Interviewer: A glutamate on a helix sits amid the site we are discussing, on a DUF960 domain-containing protein from Lachnospiraceae. The binder is a nanobody, numbered sequentially rather than by an antibody scheme.

The target is: MKIQRYMTKGIQENLPIQLQFALWELQMNLRATEKDIDYLQVYRLSTIVKDSKTFQVIHHEAEKPKYSAVYCLEAEISVKDKIYIITDNYEDSLVETMLFASEY

The starting binder is: QVQLVESGGGLVQAGGSLRLSCAASGATFSTKAMTWFRQAPGKEREFVAAVGPLGITTTYLPSVKGRFTISRDNAKNTVYLQMSSLKPEDTAVYYCGGADMENYGDVDGIDYWGQGTQVTVSS

Co-folded model of the target and the binder:
């Protein structure tokens, strides 16, 4: 199975590159550990500040099958937004595209 | 040109703890998933644990989950395996390896190996 990964121009220009890498690591780990995943993976980005340190929180969610995981990273720059990674299936390949929910 | 050097192995009694380290040299450490495998005498190498390139995802062999913790420090180019509640069946040579994210659990998919460090757990 060949997997091709793309990002919209919006992601490339507006999402910090460290978060782009983090979301791809989460998506790749999902495929490595789960037998079946939803075509729509939702990444809800939020920020917390604790003890004068900023943390990027990522809620990773899907519906069919249900999946939920939470990740927290210490971050210099944090983002509040909703990101999708959408899978399009072809006979011998998959295409995954990262985009802001607002671009859907 | 990537070299991996494991350390921290030794002899420990059952129930004890050890911390293994794997120091990497080379520019590709931060782009690889880092993994630990182990090999008991007469057996094939067995996946133990892996950590993703950013340190945010981890995967464990079921028999060590809850007892072993993998982590990495990309500033020091080092990966760690904290082993607790050790059992005689954990006795093996432990190997550090680096791989692309989707290959870390397959011996044939590991791009770089260390030379190994012996862990012996006595009863």
């Amino acid at each position: 199975m060949k997997i091709q990964r793309y990002m919209t121009k919006g992601i490339q220009e507006n999402l910090p590159i460290q978060l782009q890498f983090a979301l791809w690591e989460l998506q790749m780990n999902l495929r490595a550990t789960e037998k079946d995943i939803d075509y729509l993976q939702v990444y809800r980005l939020s920020t917390i500040v604790k003890d004068s340190k900023t943390f990027q929180v990522i809620h990773h969610e899907a519906e069919k099958p249900k999946y939920s995981a939470v990740y927290c990273l210490e971050a210099e720059i944090s983002v509040k937004d909703k990101i999708y990674i959408i899978t399009d299936n072809y006979e011998d390949s998959l295409v995954e595209t990262m985009l802001f929910a607002s671009e859907y | 040109q990537v070299q991996l050097v494991e350390s921290g192995g030794g002899l420990v009694q059952a129930g004890g703890s050890l911390r293994l380290s794997c120091a990497a040299s080379g520019a590709t450490f931060s782009t690889k998933a880092m993994t630990w495998f182990r090999q008991a005498p007469g057996k094939e190498r067995e996946f133990v644990a892996a950590v993703g390139p950013l340190g945010i995802t981890t995967t464990y062999l079921p028999s060590v989950k809850g007892r072993f913790t993998i982590s990495r420090d990309n500033a020091k180019n080092t990966v760690y395996l904290q082993m607790s509640s050790l059992k005689p069946e954990d006795t093996a040579v432990y190997y550090c390896g680096g791989a692309d994210m989707e290959n870390y659990g397959d011996v044939d998919g590991i791009d770089y190996w260390g030379q190994g460090t012996q862990v012996t757990v006595s009863s």

How do they meet?

Designer: Every structure and outcome here is a computed prediction, untested by experiment. That glutamate is target E25, and the binder's CDR2 loop gathers around it: P53, L54, I56 and T57 all touch it, with L54 and T57 making hydrogen bonds. L54 also rests against target F21 and A22, and I56 against A22, L26 and L73. In CDR3, M101 meets target M28 and N29, E102 forms a salt bridge with target R5, and Y104 covers target A32.

Interviewer: Is the binder mutant with K32->F, G55->S, Y104->R and G105->R predicted to bind less well than the start?

Designer: Yes, weaker binding is predicted, so the start remains the running best. Y104->R takes an aromatic ring off target A32, and with G105->R puts two positive charges side by side. That may suit a small nonpolar spot poorly, but the mutant cannot be placed reliably, and no single swap can be blamed.

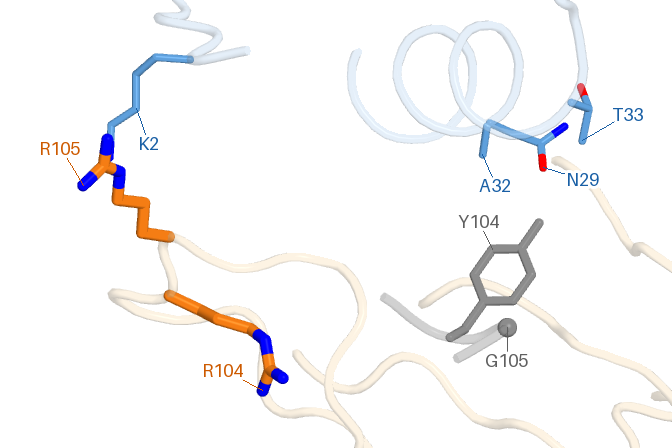
Y104->R and G105->R, overlaid on the earlier pose near target N29, A32 and T33, with old side chains gray, new ones orange and target residues blue. Here and below, any dashes link polar atoms that lie close in one sampled model; the discussion ignores those that don't recur across predictions.

Interviewer: Is predicted binding lower or higher after G55->Q?

Designer: Neither; it is predicted to be essentially the same, and the swap is not kept. Glycine and glutamine both only graze target E25, so the longer side chain seems to find room but no useful partner.

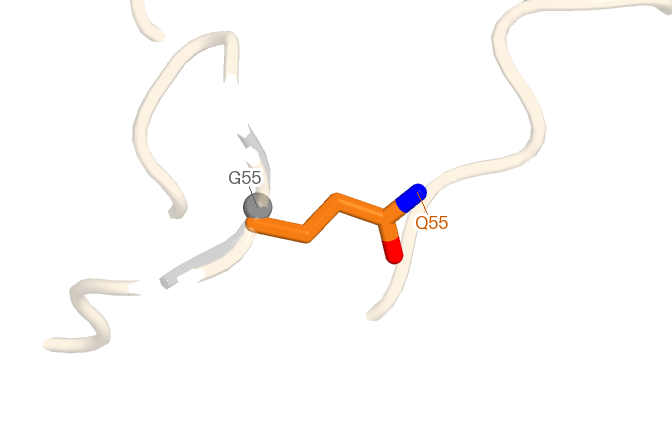
G55->Q, with no target residue close enough to be drawn.

Interviewer: Before I put G52->A, P53->R, G55->S and E102->P on the order sheet, are they expected to hurt binding?

Designer: Yes, predicted binding suffers badly, and no dependable pose emerges. The mutant gives up the proline against target E25 and the glutamate paired with target R5. Arginine might look a natural partner for E25, but any benefit is invisible in this combination.

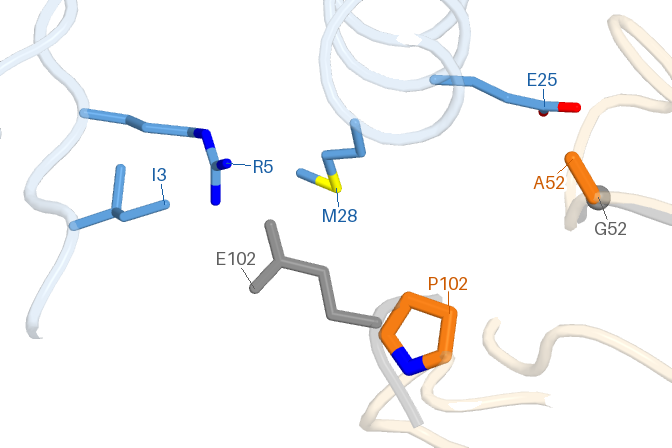
E102->P and G52->A, overlaid on the earlier pose near target R5, E25 and M28.

Interviewer: Would K32->Y, T59->H, N103->Y and Y104->S be expected to weaken binding?

Designer: No, better binding is expected, and this becomes the running best. H59 hydrogen-bonds to target N29, which threonine only brushed. Y103 lies across target M28, N29 and A32, where asparagine had no lasting contact, while binder Y32 and S104 make no steady contribution to the interface.

The pose shifts too. P53 gains target M28, T57 leaves target L26, M101 leaves target N29, and the E102 salt bridge disappears. The new ring and hydrogen bond plausibly outweigh those losses, though the swaps arrive together and cannot be credited separately.

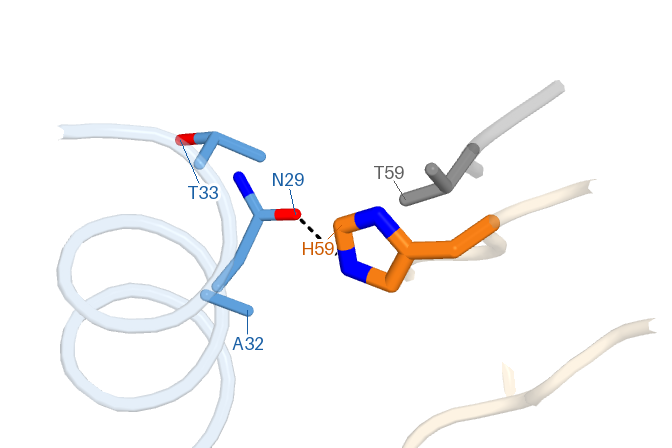
T59->H beside target N29, A32 and T33.

Interviewer: Is modelled binding lower or higher after L54->K, I56->L, T57->Y and Y103->T?

Designer: Lower, by prediction. The original residues hold the helix around target E25, whereas the mutant adopts a different pose. K54 hydrogen-bonds to the target's S102 and Y104, Y57 meets the target's I86, L99 and Y104, and binder L56 and T103 contact little or nothing. That arrangement appears a poor trade.

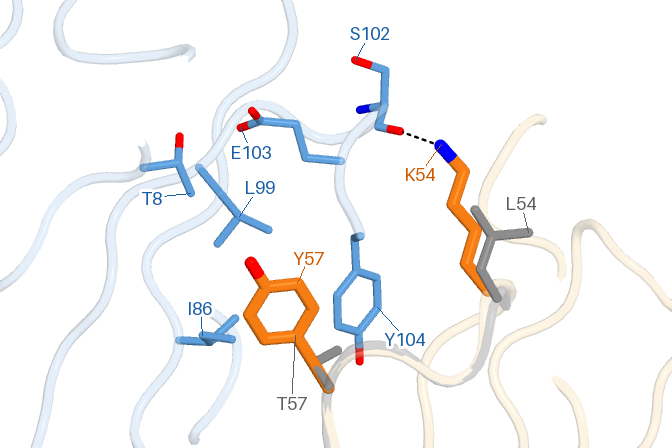
T57->Y and L54->K near target I86, L99, S102 and Y104, with the old binder overlaid on the new pose.

Interviewer: Before I order I56->L, T57->V, E102->D and Y103->N, is that set predicted to hurt binding?

Designer: Yes, modelled binding suffers greatly, with no trustworthy placement. Several swaps look conservative, but valine lacks the hydroxyl that T57 can offer target E25, and leucine branches differently from the isoleucine touching target A22, Y71 and L73. The Y103 ring goes as well, so the cause stays unresolved.

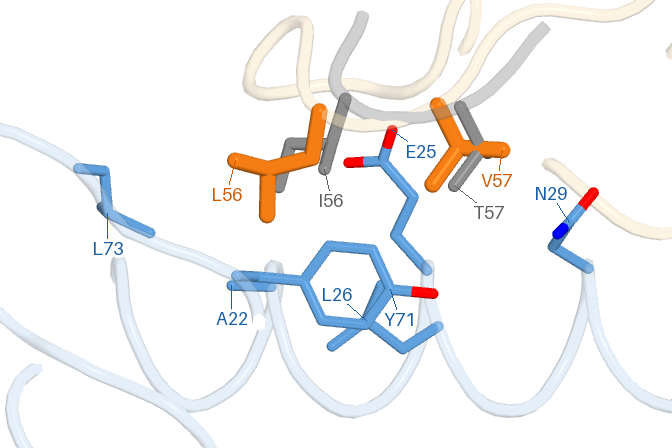
I56->L and T57->V beside target A22, E25, N29, Y71 and L73.

Interviewer: Is the A33->P mutant predicted to bind less well than the running best?

Designer: Yes, far weaker binding is predicted. Binder A33, in CDR1, only skims target M28, so its contacts don't explain why the pose becomes uncertain. Proline restricts the backbone and removes an amide hydrogen, which may disturb the nanobody's own structure.

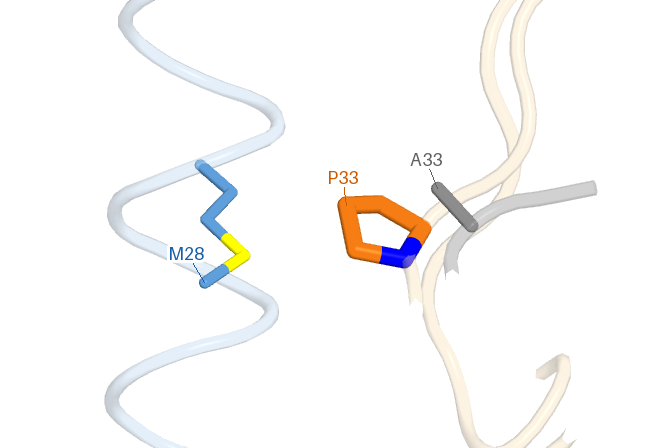
A33->P beside target M28.

Interviewer: Is predicted binding lower or higher with Y32->F, G55->S, H59->T and Y103->N?

Designer: Much lower, as computed, and without a settled pose. Positions 59 and 103 revert to their starting residues, removing the histidine bonded to target N29 and the ring over M28 and A32. With binder Y104 already replaced, CDR3 may have little left to cover that patch.

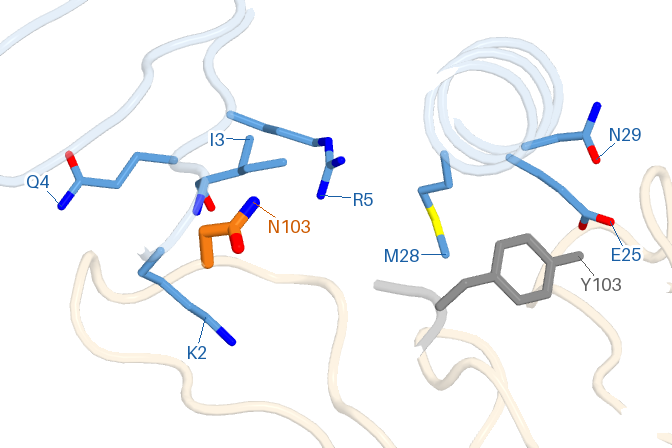
Y103->N, overlaid on the earlier pose near target R5, E25, M28 and N29.

Interviewer: Before I put G55->S alone on the order sheet, is it expected to hurt binding?

Designer: No, it is actually predicted to help, and it joins the running best. The contacts don't explain why: G55 has a backbone hydrogen bond to target E25, while S55 makes only glancing contact. Serine might steady the loop, being less flexible than glycine. Its earlier appearances in losing combinations were a poor guide to its effect here.

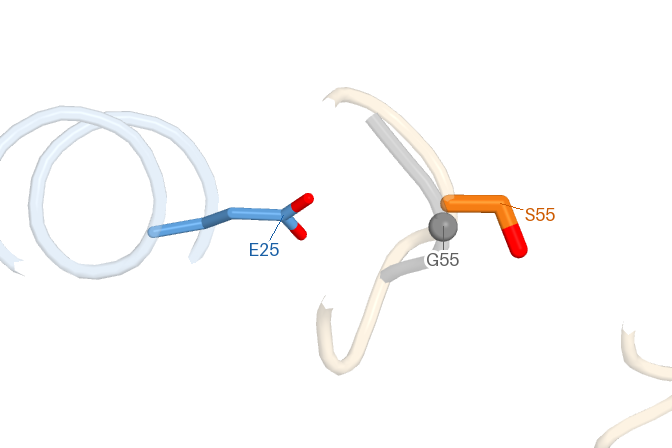
G55->S beside target E25.

Interviewer: Would weaker binding be expected from I56->D?

Designer: Yes, far weaker binding is expected, and no convincing complex forms. I56 nestles among target A22, L26, Y71 and L73 while its backbone bonds to E25. Aspartate would bring a negative charge onto a largely nonpolar patch, next to another carboxylate, and both effects are probably costly.

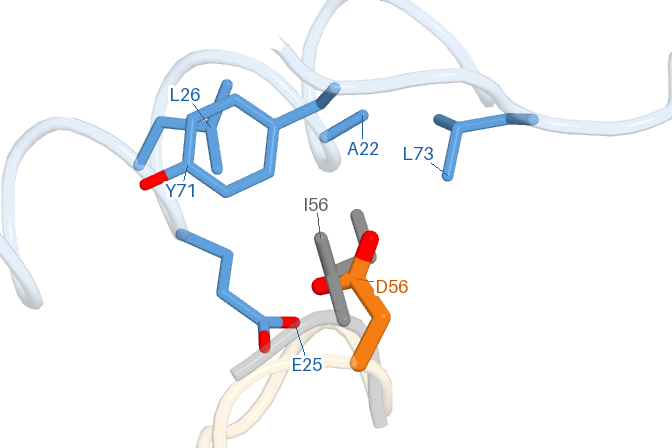
I56->D, overlaid on the earlier pose near target A22, E25, L26, Y71 and L73.

Interviewer: Is computed binding lower or higher after Y32->F, H59->T, Y103->N and G105->R?

Designer: Far lower in the prediction, which leaves the pose undetermined. Binder positions 32 and 105 have no stable contacts to lose, whereas H59 and Y103 both engage target N29. Removing that pair again accompanies a large drop, which is suggestive without isolating either.

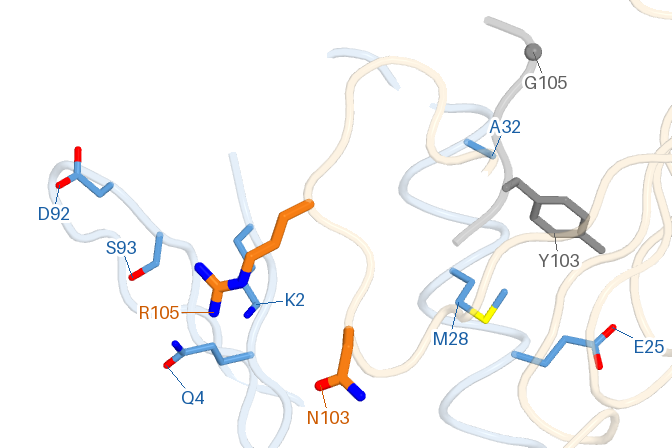
Y103->N and G105->R, overlaid on the earlier pose near target E25, M28 and A32.

Interviewer: Before I order Y103->T, tell me: is it expected to hurt binding?

Designer: Yes, predicted binding suffers severely, and the binder has no reliable placement. This swap does isolate Y103. Threonine keeps a hydroxyl but is probably too short to span target M28, N29 and A32, suggesting that tyrosine's reach and broad ring matter.

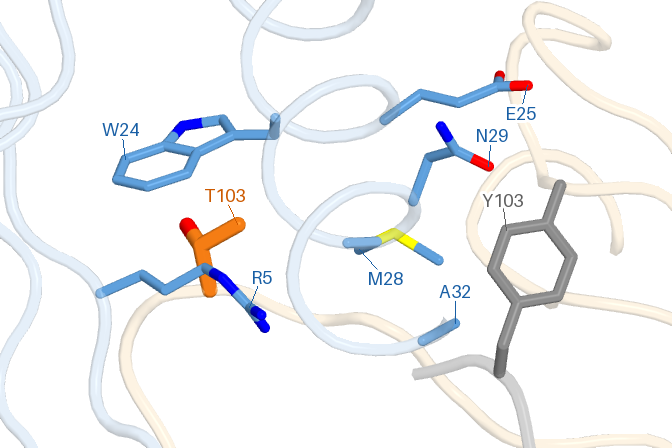
Y103->T, overlaid on the earlier pose near target M28, N29 and A32.

Interviewer: Is the P53->H mutant predicted to bind less well?

Designer: Yes, much weaker binding is predicted, with the pose in doubt. P53 fits against target E25 and M28 and constrains the CDR2 backbone. Histidine is larger, more polar and less restrictive, so it could spoil the fit, the loop shape or both.

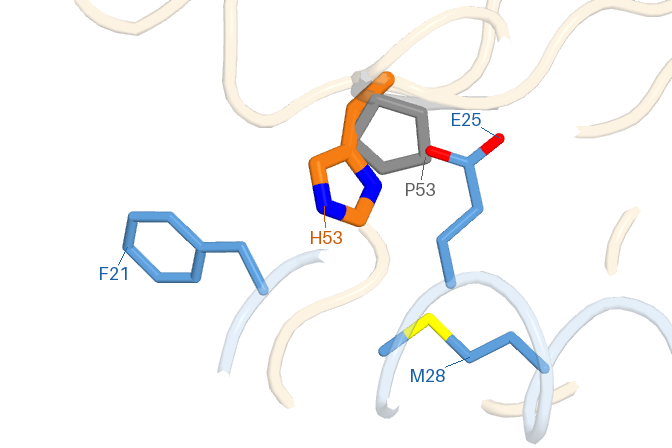
P53->H beside target F21, E25 and M28.

Interviewer: Is predicted binding lower or higher with S55->Q, I56->V, T57->H and Y103->K?

Designer: Far lower, as modelled, and no clear pose results. Valine trims the side chain facing target Y71 and L73, histidine replaces the threonine bonded to target E25, and lysine replaces the Y103 ring. Both loops are probably compromised, in unknown shares.

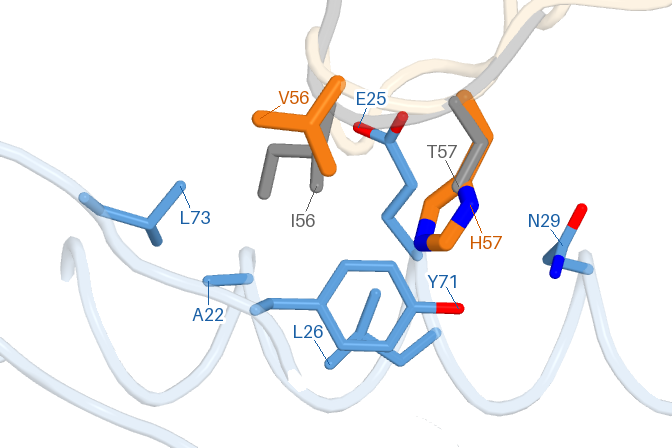
T57->H and I56->V, overlaid on the earlier pose near target E25, N29, Y71 and L73.

Interviewer: Before G52->D, P53->D, I56->F and E102->K go on the order sheet, are they predicted to hurt binding?

Designer: Yes, computed binding falls sharply, with no credible placement. Two aspartates would sit close to target E25, inviting repulsion, and phenylalanine may crowd the space I56 fills. Binder E102 has only a faint contact with target M28 to lose. Any of these swaps could contribute.

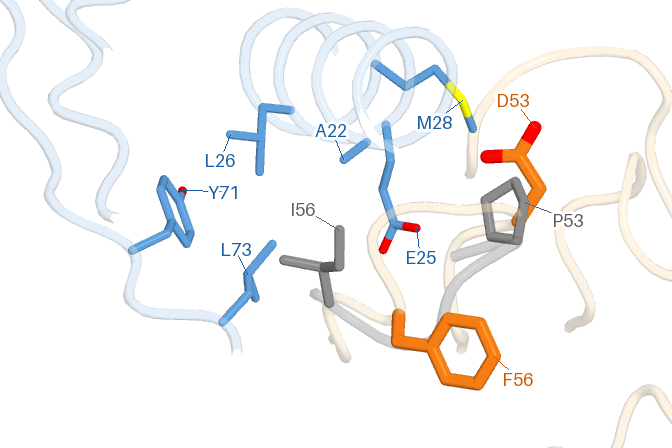
I56->F and P53->D, overlaid on the earlier pose near target A22, E25, M28, Y71 and L73.

Interviewer: Is the G105->F mutant predicted to bind less well than the running best?

Designer: No, better binding is predicted, and the swap is carried forward. G105 has no steady partner, whereas F105 settles against target A32. Alanine's small side chain leaves room for a ring, so the gain plausibly comes from burying more nonpolar surface beside binder Y103.

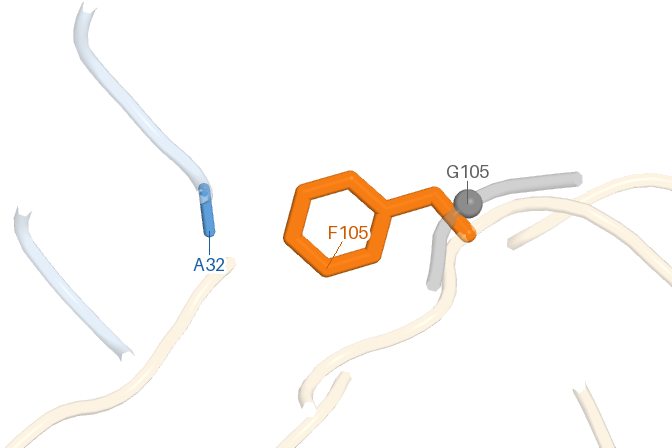
G105->F beside target A32.

Interviewer: Is modelled binding lower or higher after Y103->K?

Designer: Much lower, by prediction. Lysine keeps none of tyrosine's contacts with target M28, N29 and A32. The loss spreads: P53 leaves target M28, and M101 loses both its contact with target W24 and a backbone hydrogen bond to target R5. Y103 seems to help seat its neighbours, even with F105 present.

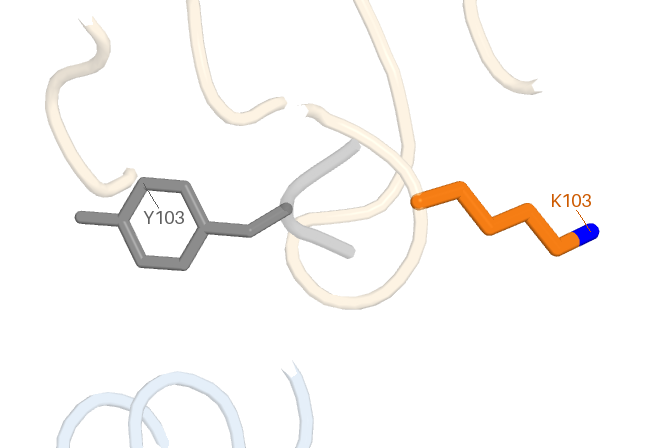
Y103->K, with the old binder overlaid on the new pose and no target residue close enough to be drawn.

Interviewer: Before I order P53->E, T57->S, Y103->R and F105->L, are they expected to hurt binding?

Designer: Yes, predicted binding suffers heavily, and the placement is unreliable. Serine keeps a hydroxyl and leucine stays nonpolar, but glutamate brings like charge toward target E25 and arginine replaces the ring over target M28. The single swaps at 53 and 103 make those positions the likeliest causes.

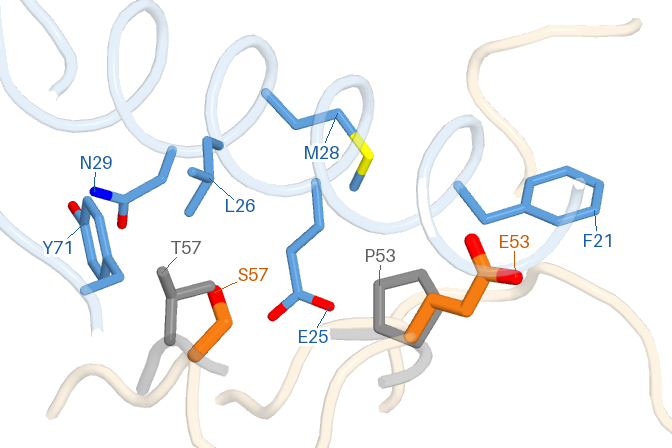
T57->S and P53->E, overlaid on the earlier pose near target F21, E25, M28 and N29.

Interviewer: Which design comes out best overall?

Designer: The one carrying K32->Y, G55->S, T59->H, N103->Y, Y104->S and G105->F. It is predicted to bind far better than the start, with a confidently modelled interface.

Its sequence is: QVQLVESGGGLVQAGGSLRLSCAASGATFSTYAMTWFRQAPGKEREFVAAVGPLSITTHYLPSVKGRFTISRDNAKNTVYLQMSSLKPEDTAVYYCGGADMEYSFDVDGIDYWGQGTQVTVSS

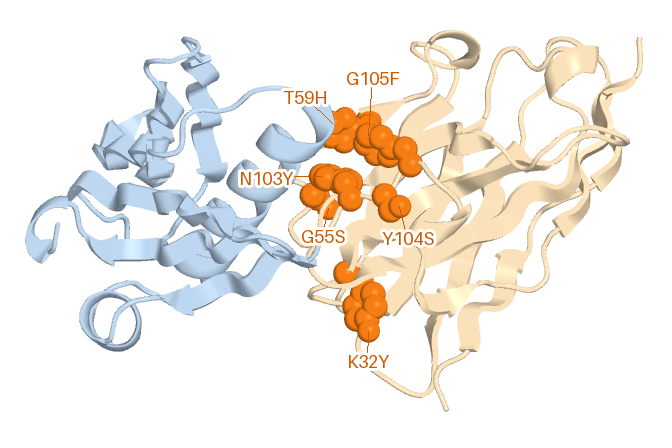
The whole final complex, with the target pale blue, the binder pale orange and side chains that differ from the start as orange spheres.

Interviewer: What does this target want from a binder?

Designer: The predictions favor a CDR2 fitted closely around target E25, with backbone hydrogen bonds from L54, I56 and T57 and another from the T57 hydroxyl. They favor compact proline at 53, and nonpolar side chains at 54 and 56 for the patch formed by target F21, A22, Y71 and L73. Serine is preferred to glycine at 55, and H59 offers target N29 a hydrogen bond, although no swap tests 54, 57 or 59 alone.

In CDR3 they favor aromatic rings: Y103 across target M28, N29 and A32, and F105 against A32, with M101 meeting target W24 and M28. The salt bridge to target R5 appears dispensable. They disfavor aspartate at binder position 56, histidine at 53, proline at 33, and trading Y103 for a small polar or positively charged side chain.